User: The target is the archaeal type IV pilin N-terminal domain-containing protein from Methanosarcina.

Target sequence: MNSIDTPADSTHISVEEWVDAPSNTIYLRHVGGEPIYTKDLKINVNIDGETHVYSSANISENLGGKSFWELADVIEINTSKEWGRSVPDEDNVDVKLIDTESREVLPKCRISFSP

Starting minibinder: SLSPEERLERAKRIVIRLLREKYGFEVEAEPIPPIKGDPRIQVLLIIRRPGEPRAIALVQADPEGNIVLFNIDADGLFSPEVADDVRRHVREQN

Structure prediction before any mutation:
Amino acid sequence: MNSIDTPADSTHISVEEWVDAPSNTIYLRHVGGEPIYTKDLKINVNIDGETHVYSSANISENLGGKSFWELADVIEINTSKEWGRSVPDEDNVDVKLIDTESREVLPKCRISFSP
Amino acid sequence: SLSPEERLERAKRIVIRLLREKYGFEVEAEPIPPIKGDPRIQVLLIIRRPGEPRAIALVQADPEGNIVLFNIDADGLFSPEVADDVRRHVREQN
């Protein structure tokens, strides 16, 4: 059985992460945990050892001006447009969610594809 | 056997029927367009009842057709009884 029952009281934000290499786009779908205020969020994207920042303003715009990144919402990061960077596949990408007020990394649980 | 699309549709119908008929919720299904590189398919359920906050649930089929339920609003917006009942019915589809 490959059913994933995300624990209801987890302190982690559950995120489905994937890449579309032809479009150089990283996708982050919120699938569990608390909604996150977009104004309090930035995203550090490490591609092959080099860290890039996707700002709170970028995130808010990406989500159509929503105040929260919440269940089923997808943040789409076009790495070539943002940073002039290609992304070959998801194995080369590490994503950290940063609380901009505390400057701390938010605990994240990456949800992988079932087999 | 059923395709992942057919399994998702069946799970969606079961969850919607359960919420409407047993618990009296109004439920809307909102389609989620396919996204490049994502092998999963899903539907968003918007769940309402007068006098209560809106809730959302995500019903998803993985590439093998296994159904996963995510519901972010169970922890204080809906009773645990409802959440558990929905999860049980979804597990029975796998």

Model: Every structure and outcome here comes from computational prediction, not from an assay.

User: What does F to N at binder position 70 do?

Model: It is predicted to destabilize the complex greatly. F70, on the binder's fourth strand, packs against target V31, and the mutant has no reliable pose. Small, polar N probably cannot replace that hydrophobic contact.

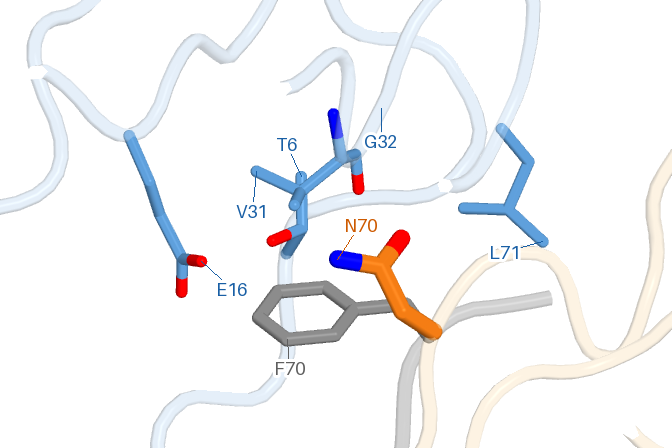
F to N at position 70, overlaid on the starting pose near target V31, with the old side chain gray, the new orange and target residues blue. The close-ups each come from a single predicted structure, whose polar contacts are dashed; only those that persist from model to model count as bonds in the text.

User: And D to E at position 38 with F to H at 70?

Model: Predicted stability is about unchanged, so the starting design stays. In a shifted pose, loop residue E38 keeps the salt bridge to target R29 but leaves W18. H70 retains target V31 and hydrogen-bonds to E16, so gains may offset losses.

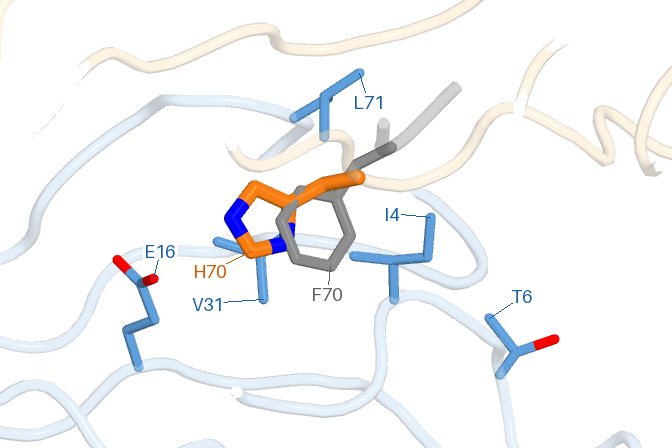
F to H at position 70, near target E16 and V31.

User: What about I to L at position 56?

Model: This is predicted to stabilize the complex and becomes the best design so far. Both side chains pack against target L71 from the third strand, but binder R54 gains a salt bridge to target E70. Leucine's different branching may let this edge settle closer.

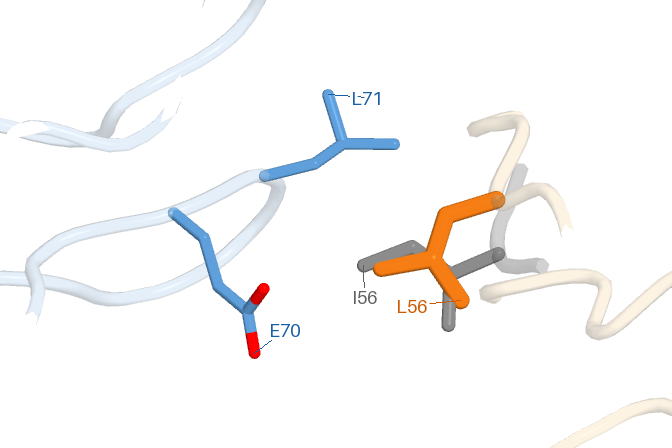
I to L at position 56, beside target E70 and L71.

User: Q to K at position 42?

Model: The prediction is a strongly destabilized complex. On the second strand, Q42 hydrogen-bonds to target R29. K42 forms a salt bridge with target E16 instead, but sits near the positive R29, and binder Q60 loses its bond to E16. Repulsion and lost bonds plausibly outweigh the new pairing.

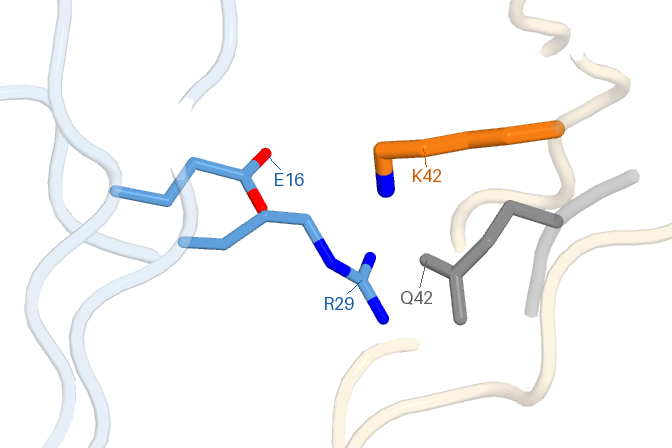
Q to K at position 42, with target E16 and R29.

User: D to Y at position 38, R to Y at 40 and L to Q at 56?

Model: Together they are predicted to destabilize the complex. The tyrosines pack against target F113 and Q56 still meets L71, but the salt bridges from binder D38 to target R29 and binder R40 to target E16 vanish. Those charges may matter, though no mutation is isolated.

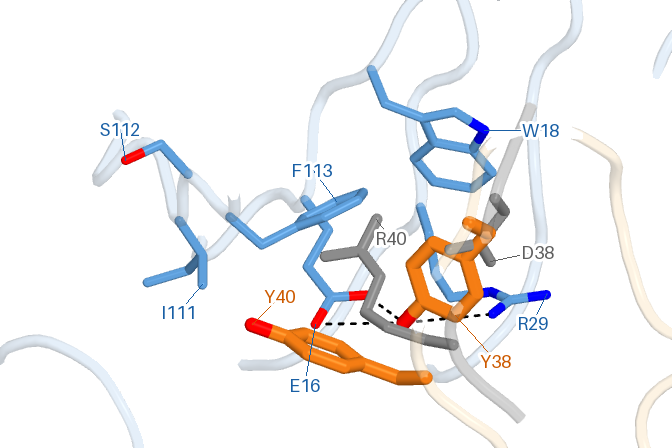
D to Y at position 38 and R to Y at 40, near target E16, W18, R29 and F113.

User: A to V at position 57, Q to L at 60 and R to V at 91?

Model: This mutant is also predicted to destabilize the complex. Position 57 only grazes the target and 91 makes no lasting contact. On the third strand, L60 cannot make the hydrogen bond from Q60 to target E16, a possible cause.

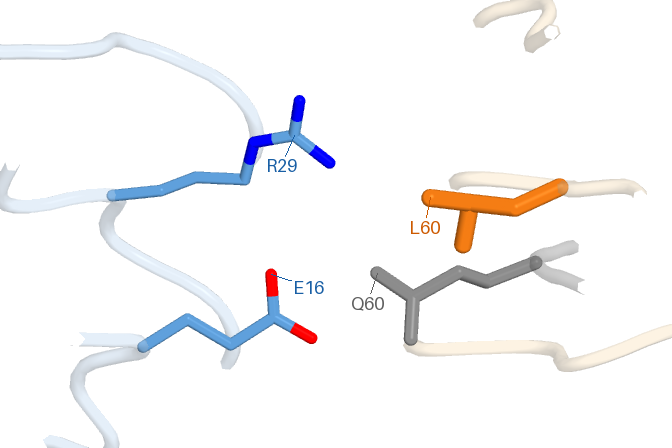
Q to L at position 60, near target E16 and R29.

User: L to A at position 58 with Q to F at 60?

Model: The pair is predicted to destabilize the complex severely, leaving no dependable pose. Binder L58 normally packs against target L71, and Q60 bonds to E16. Shrinking one and making the other bulky and nonpolar probably undermines this strand's fit.

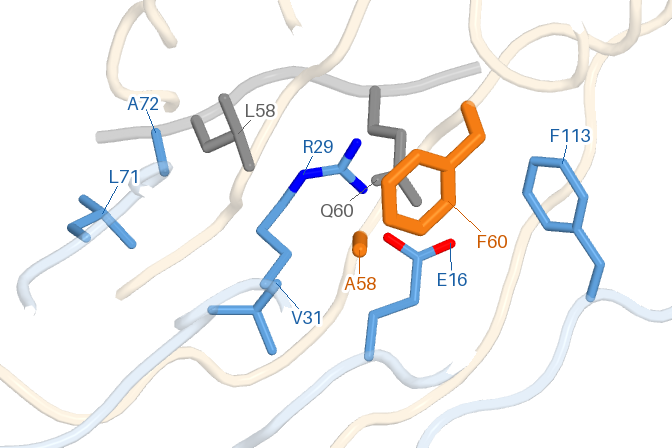
L to A at position 58 and Q to F at 60, near target E16, R29 and L71.

User: L to V at position 56 with F to H at 70?

Model: Expect a large destabilization of the complex. V56 still touches target L71. In the best design so far, F70 packs against target I4, V31 and I111; H70 keeps only V31 while bonding to E16. Binder I35 also leaves target W18 and Y27, so reduced hydrophobic packing is a likely explanation.

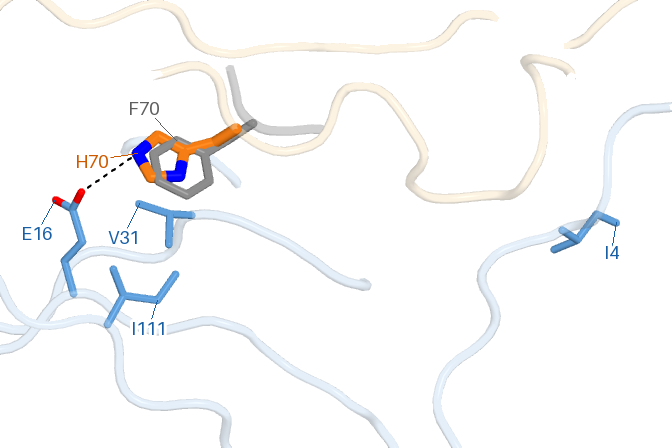
F to H at position 70, among target I4, E16, V31 and I111.

User: L to G at position 69 with D to E at 75?

Model: These are predicted to stabilize the complex, and both carry forward. Position 69, on the fourth strand, barely reaches the target before or after. Loop residue D75 sits near the like-charged target E34, whereas E75 makes no steady contact. The pose shifts, bringing binder L58 onto target A72 and F70 off V31. Eased repulsion or the new fit could explain the gain.

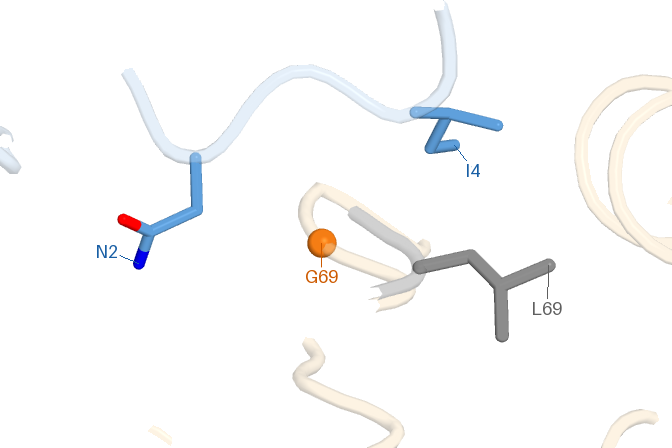
L to G at position 69, near target N2 and I4.

User: What does D to E at position 38 do alone?

Model: It is predicted to destabilize the complex sharply. E38 keeps the contacts with target W18, F113 and R29, while binder R87 loses a hydrogen bond to the backbone of target I4. The contacts hardly explain so large an effect.

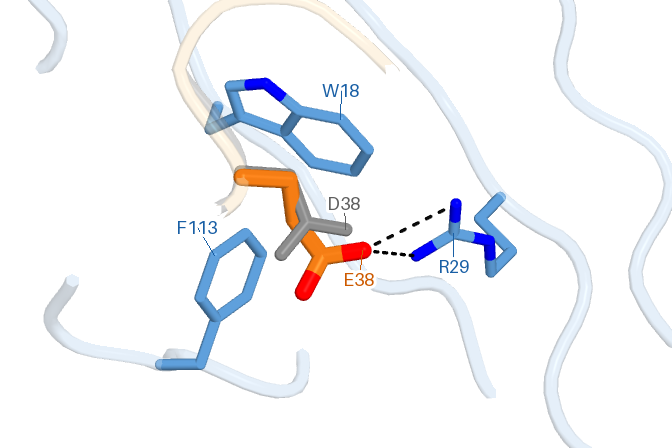
D to E at position 38, with target W18, R29 and F113.

User: And D to W at position 38?

Model: Tryptophan is predicted to destabilize the complex. It packs against target E16, W18, Y27 and R29, but gives up the R29 salt bridge, and binder K36 loses its backbone hydrogen bond to W18. Extra bulk seems a poor trade for these bonds.

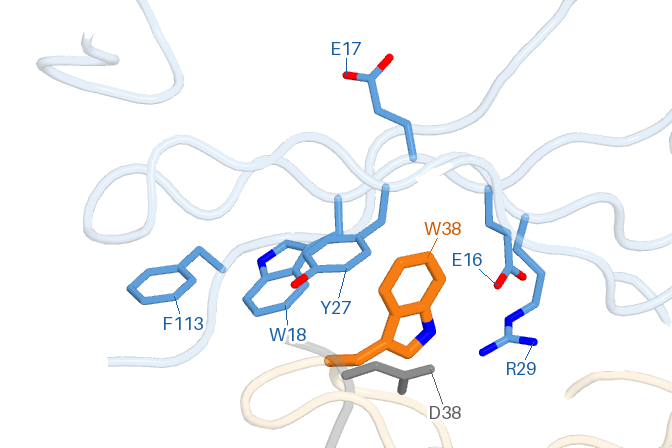
D to W at position 38, among target E16, W18, Y27 and R29.

User: R to A at position 17 with D to E at 38?

Model: The predicted effect is to destabilize the complex. Position 17, in the first helix, has no stable target contact, and E38 keeps the partners of D38, so the contacts offer no clear reason.

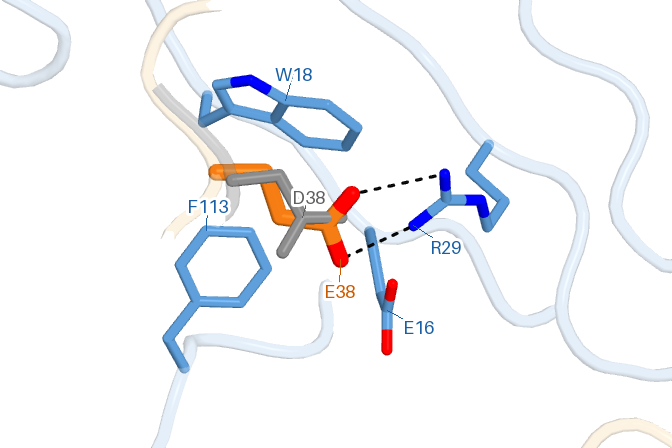
D to E at position 38, near target E16, W18, R29 and F113.

User: A to V at position 57 with G to S at 69?

Model: This combination is predicted to destabilize the complex. Both positions only brush the target, before and after, but binder R91 loses a salt bridge to target D5, suggesting an indirect effect.

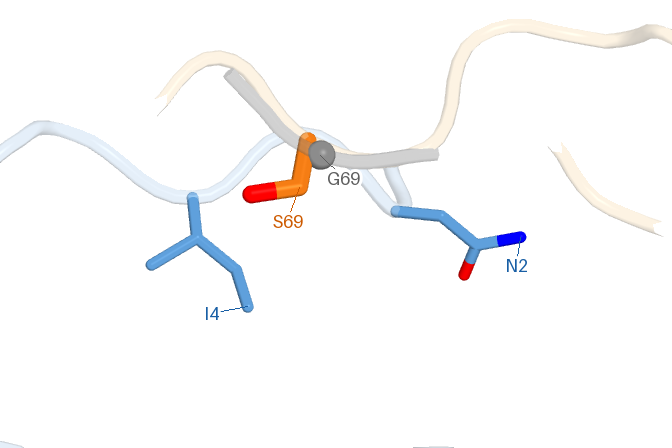
G to S at position 69, near target N2 and I4.

User: I to L at position 35, D to E at 38 and V to L at 90?

Model: The trio is predicted to stabilize the complex and becomes the best design so far. Loop residue L35 keeps target W18, Y27 and V74, and E38 keeps the R29 salt bridge. The pose shifts: position 90, in the second helix, moves from target I4 to F113, and binder P39 gains target E16 and W18. E38 apparently suits this arrangement despite faring badly alone earlier, but no single mutation can take the credit.

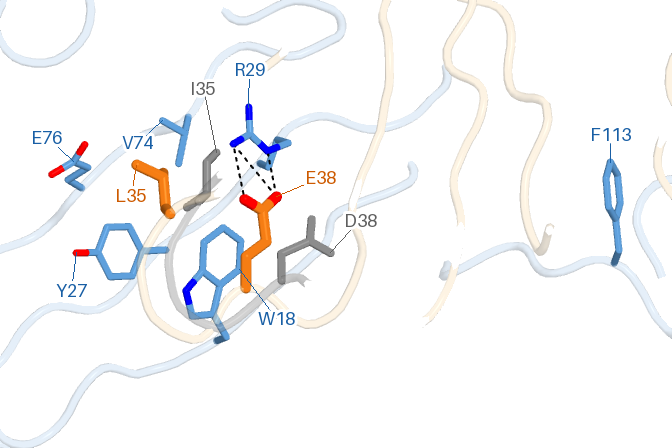
I to L at position 35 and D to E at 38, near target W18, Y27, R29 and V74.

User: Q to R at position 60?

Model: Predicted stability barely changes, so it is not kept. Q60 now only skims target V31, whereas R60 packs against it and forms a salt bridge with E16. Binder R40 loses its own bridge to E16, so one arginine seems simply to replace the other.

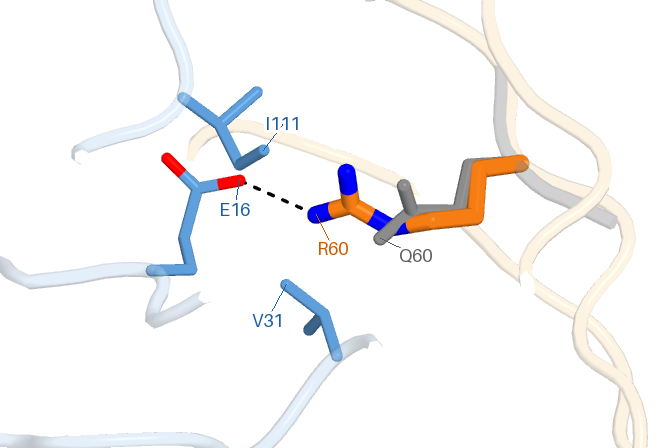
Q to R at position 60, near target E16 and V31.

User: E to F at position 38 with D to L at 73?

Model: They are predicted to destabilize the complex heavily, and no trustworthy pose emerges. F38 cannot form the salt bridge to target R29, and the other mutation alters a loop residue resting on target L71. Either could be responsible.

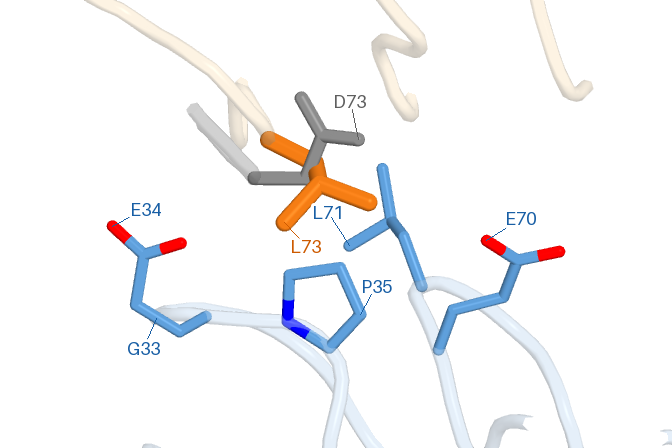
D to L at position 73, near target E34 and L71.

User: E to K at position 38, R to Q at 40 and G to P at 69?

Model: A major destabilization of the complex is predicted, with the pose uncertain. K38 would put a positive charge by target R29. Q40 removes an arginine that pairs with target E16 and hydrogen-bonds to S112 and the I111 backbone. Proline may also distort the fourth strand.

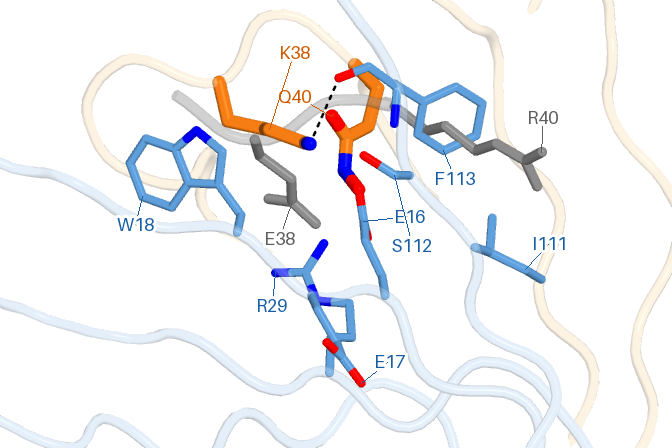
E to K at position 38 and R to Q at 40, near target E16, R29, I111 and S112.

User: H to K at position 89?

Model: It is predicted to destabilize the complex. Neither residue makes steady target contact from the second helix, yet the pose shifts and binder R40 loses its contacts with target R110 and I111. The cost is probably indirect.

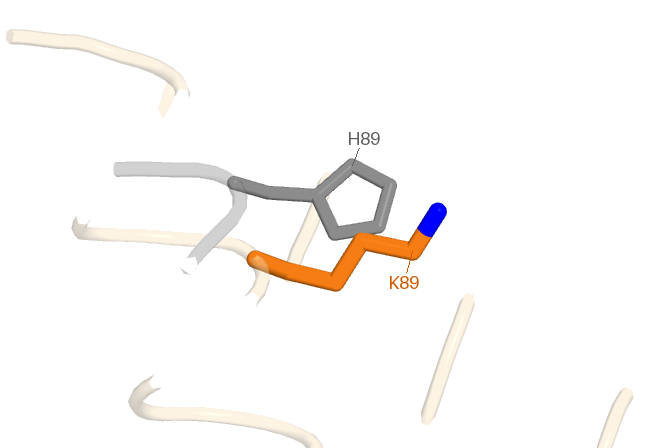
H to K at position 89, with no target residue close enough to show.

User: Which design is best overall, and what does this target want?

Model: The best carries L at positions 35, 56 and 90, E at 38 and 75, and G at 69. It is predicted to form a far more stable complex than the start, with a confidently modelled interface.

Final sequence: SLSPEERLERAKRIVIRLLREKYGFEVEAEPIPPLKGEPRIQVLLIIRRPGEPRALALVQADPEGNIVGFNIDAEGLFSPEVADDVRRHLREQN

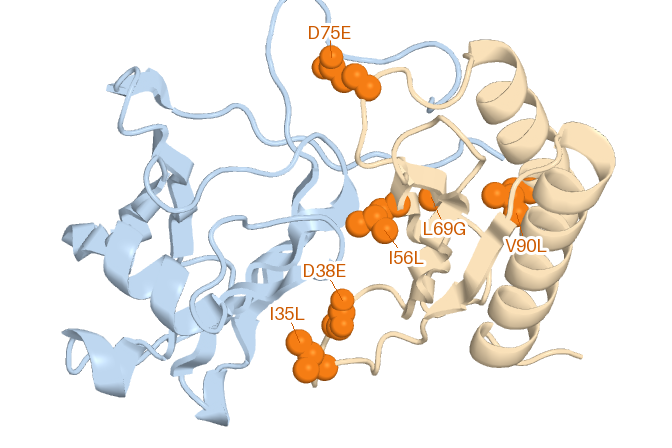
The whole final complex, with the target pale blue, the binder pale orange and changed side chains as orange spheres.

The predictions favor hydrophobic side chains at three patches: binder L35 on target W18, Y27 and V74; binder L56 and L58 on target L71; and binder I67, F70 and L90 on target F113. Backbone hydrogen bonds join binder K36, V68 and I72 to target W18, F113 and G33, respectively.

They also favor an acid at binder position 38 facing target R29, with D or E depending on the surrounding design, and an arginine at 40 facing target E16. They disfavor aromatics at 38, lysine at 42 and asparagine at 70, and, less certainly because other mutations came along, nonpolar residues at 60 and smaller ones at 56 or 58.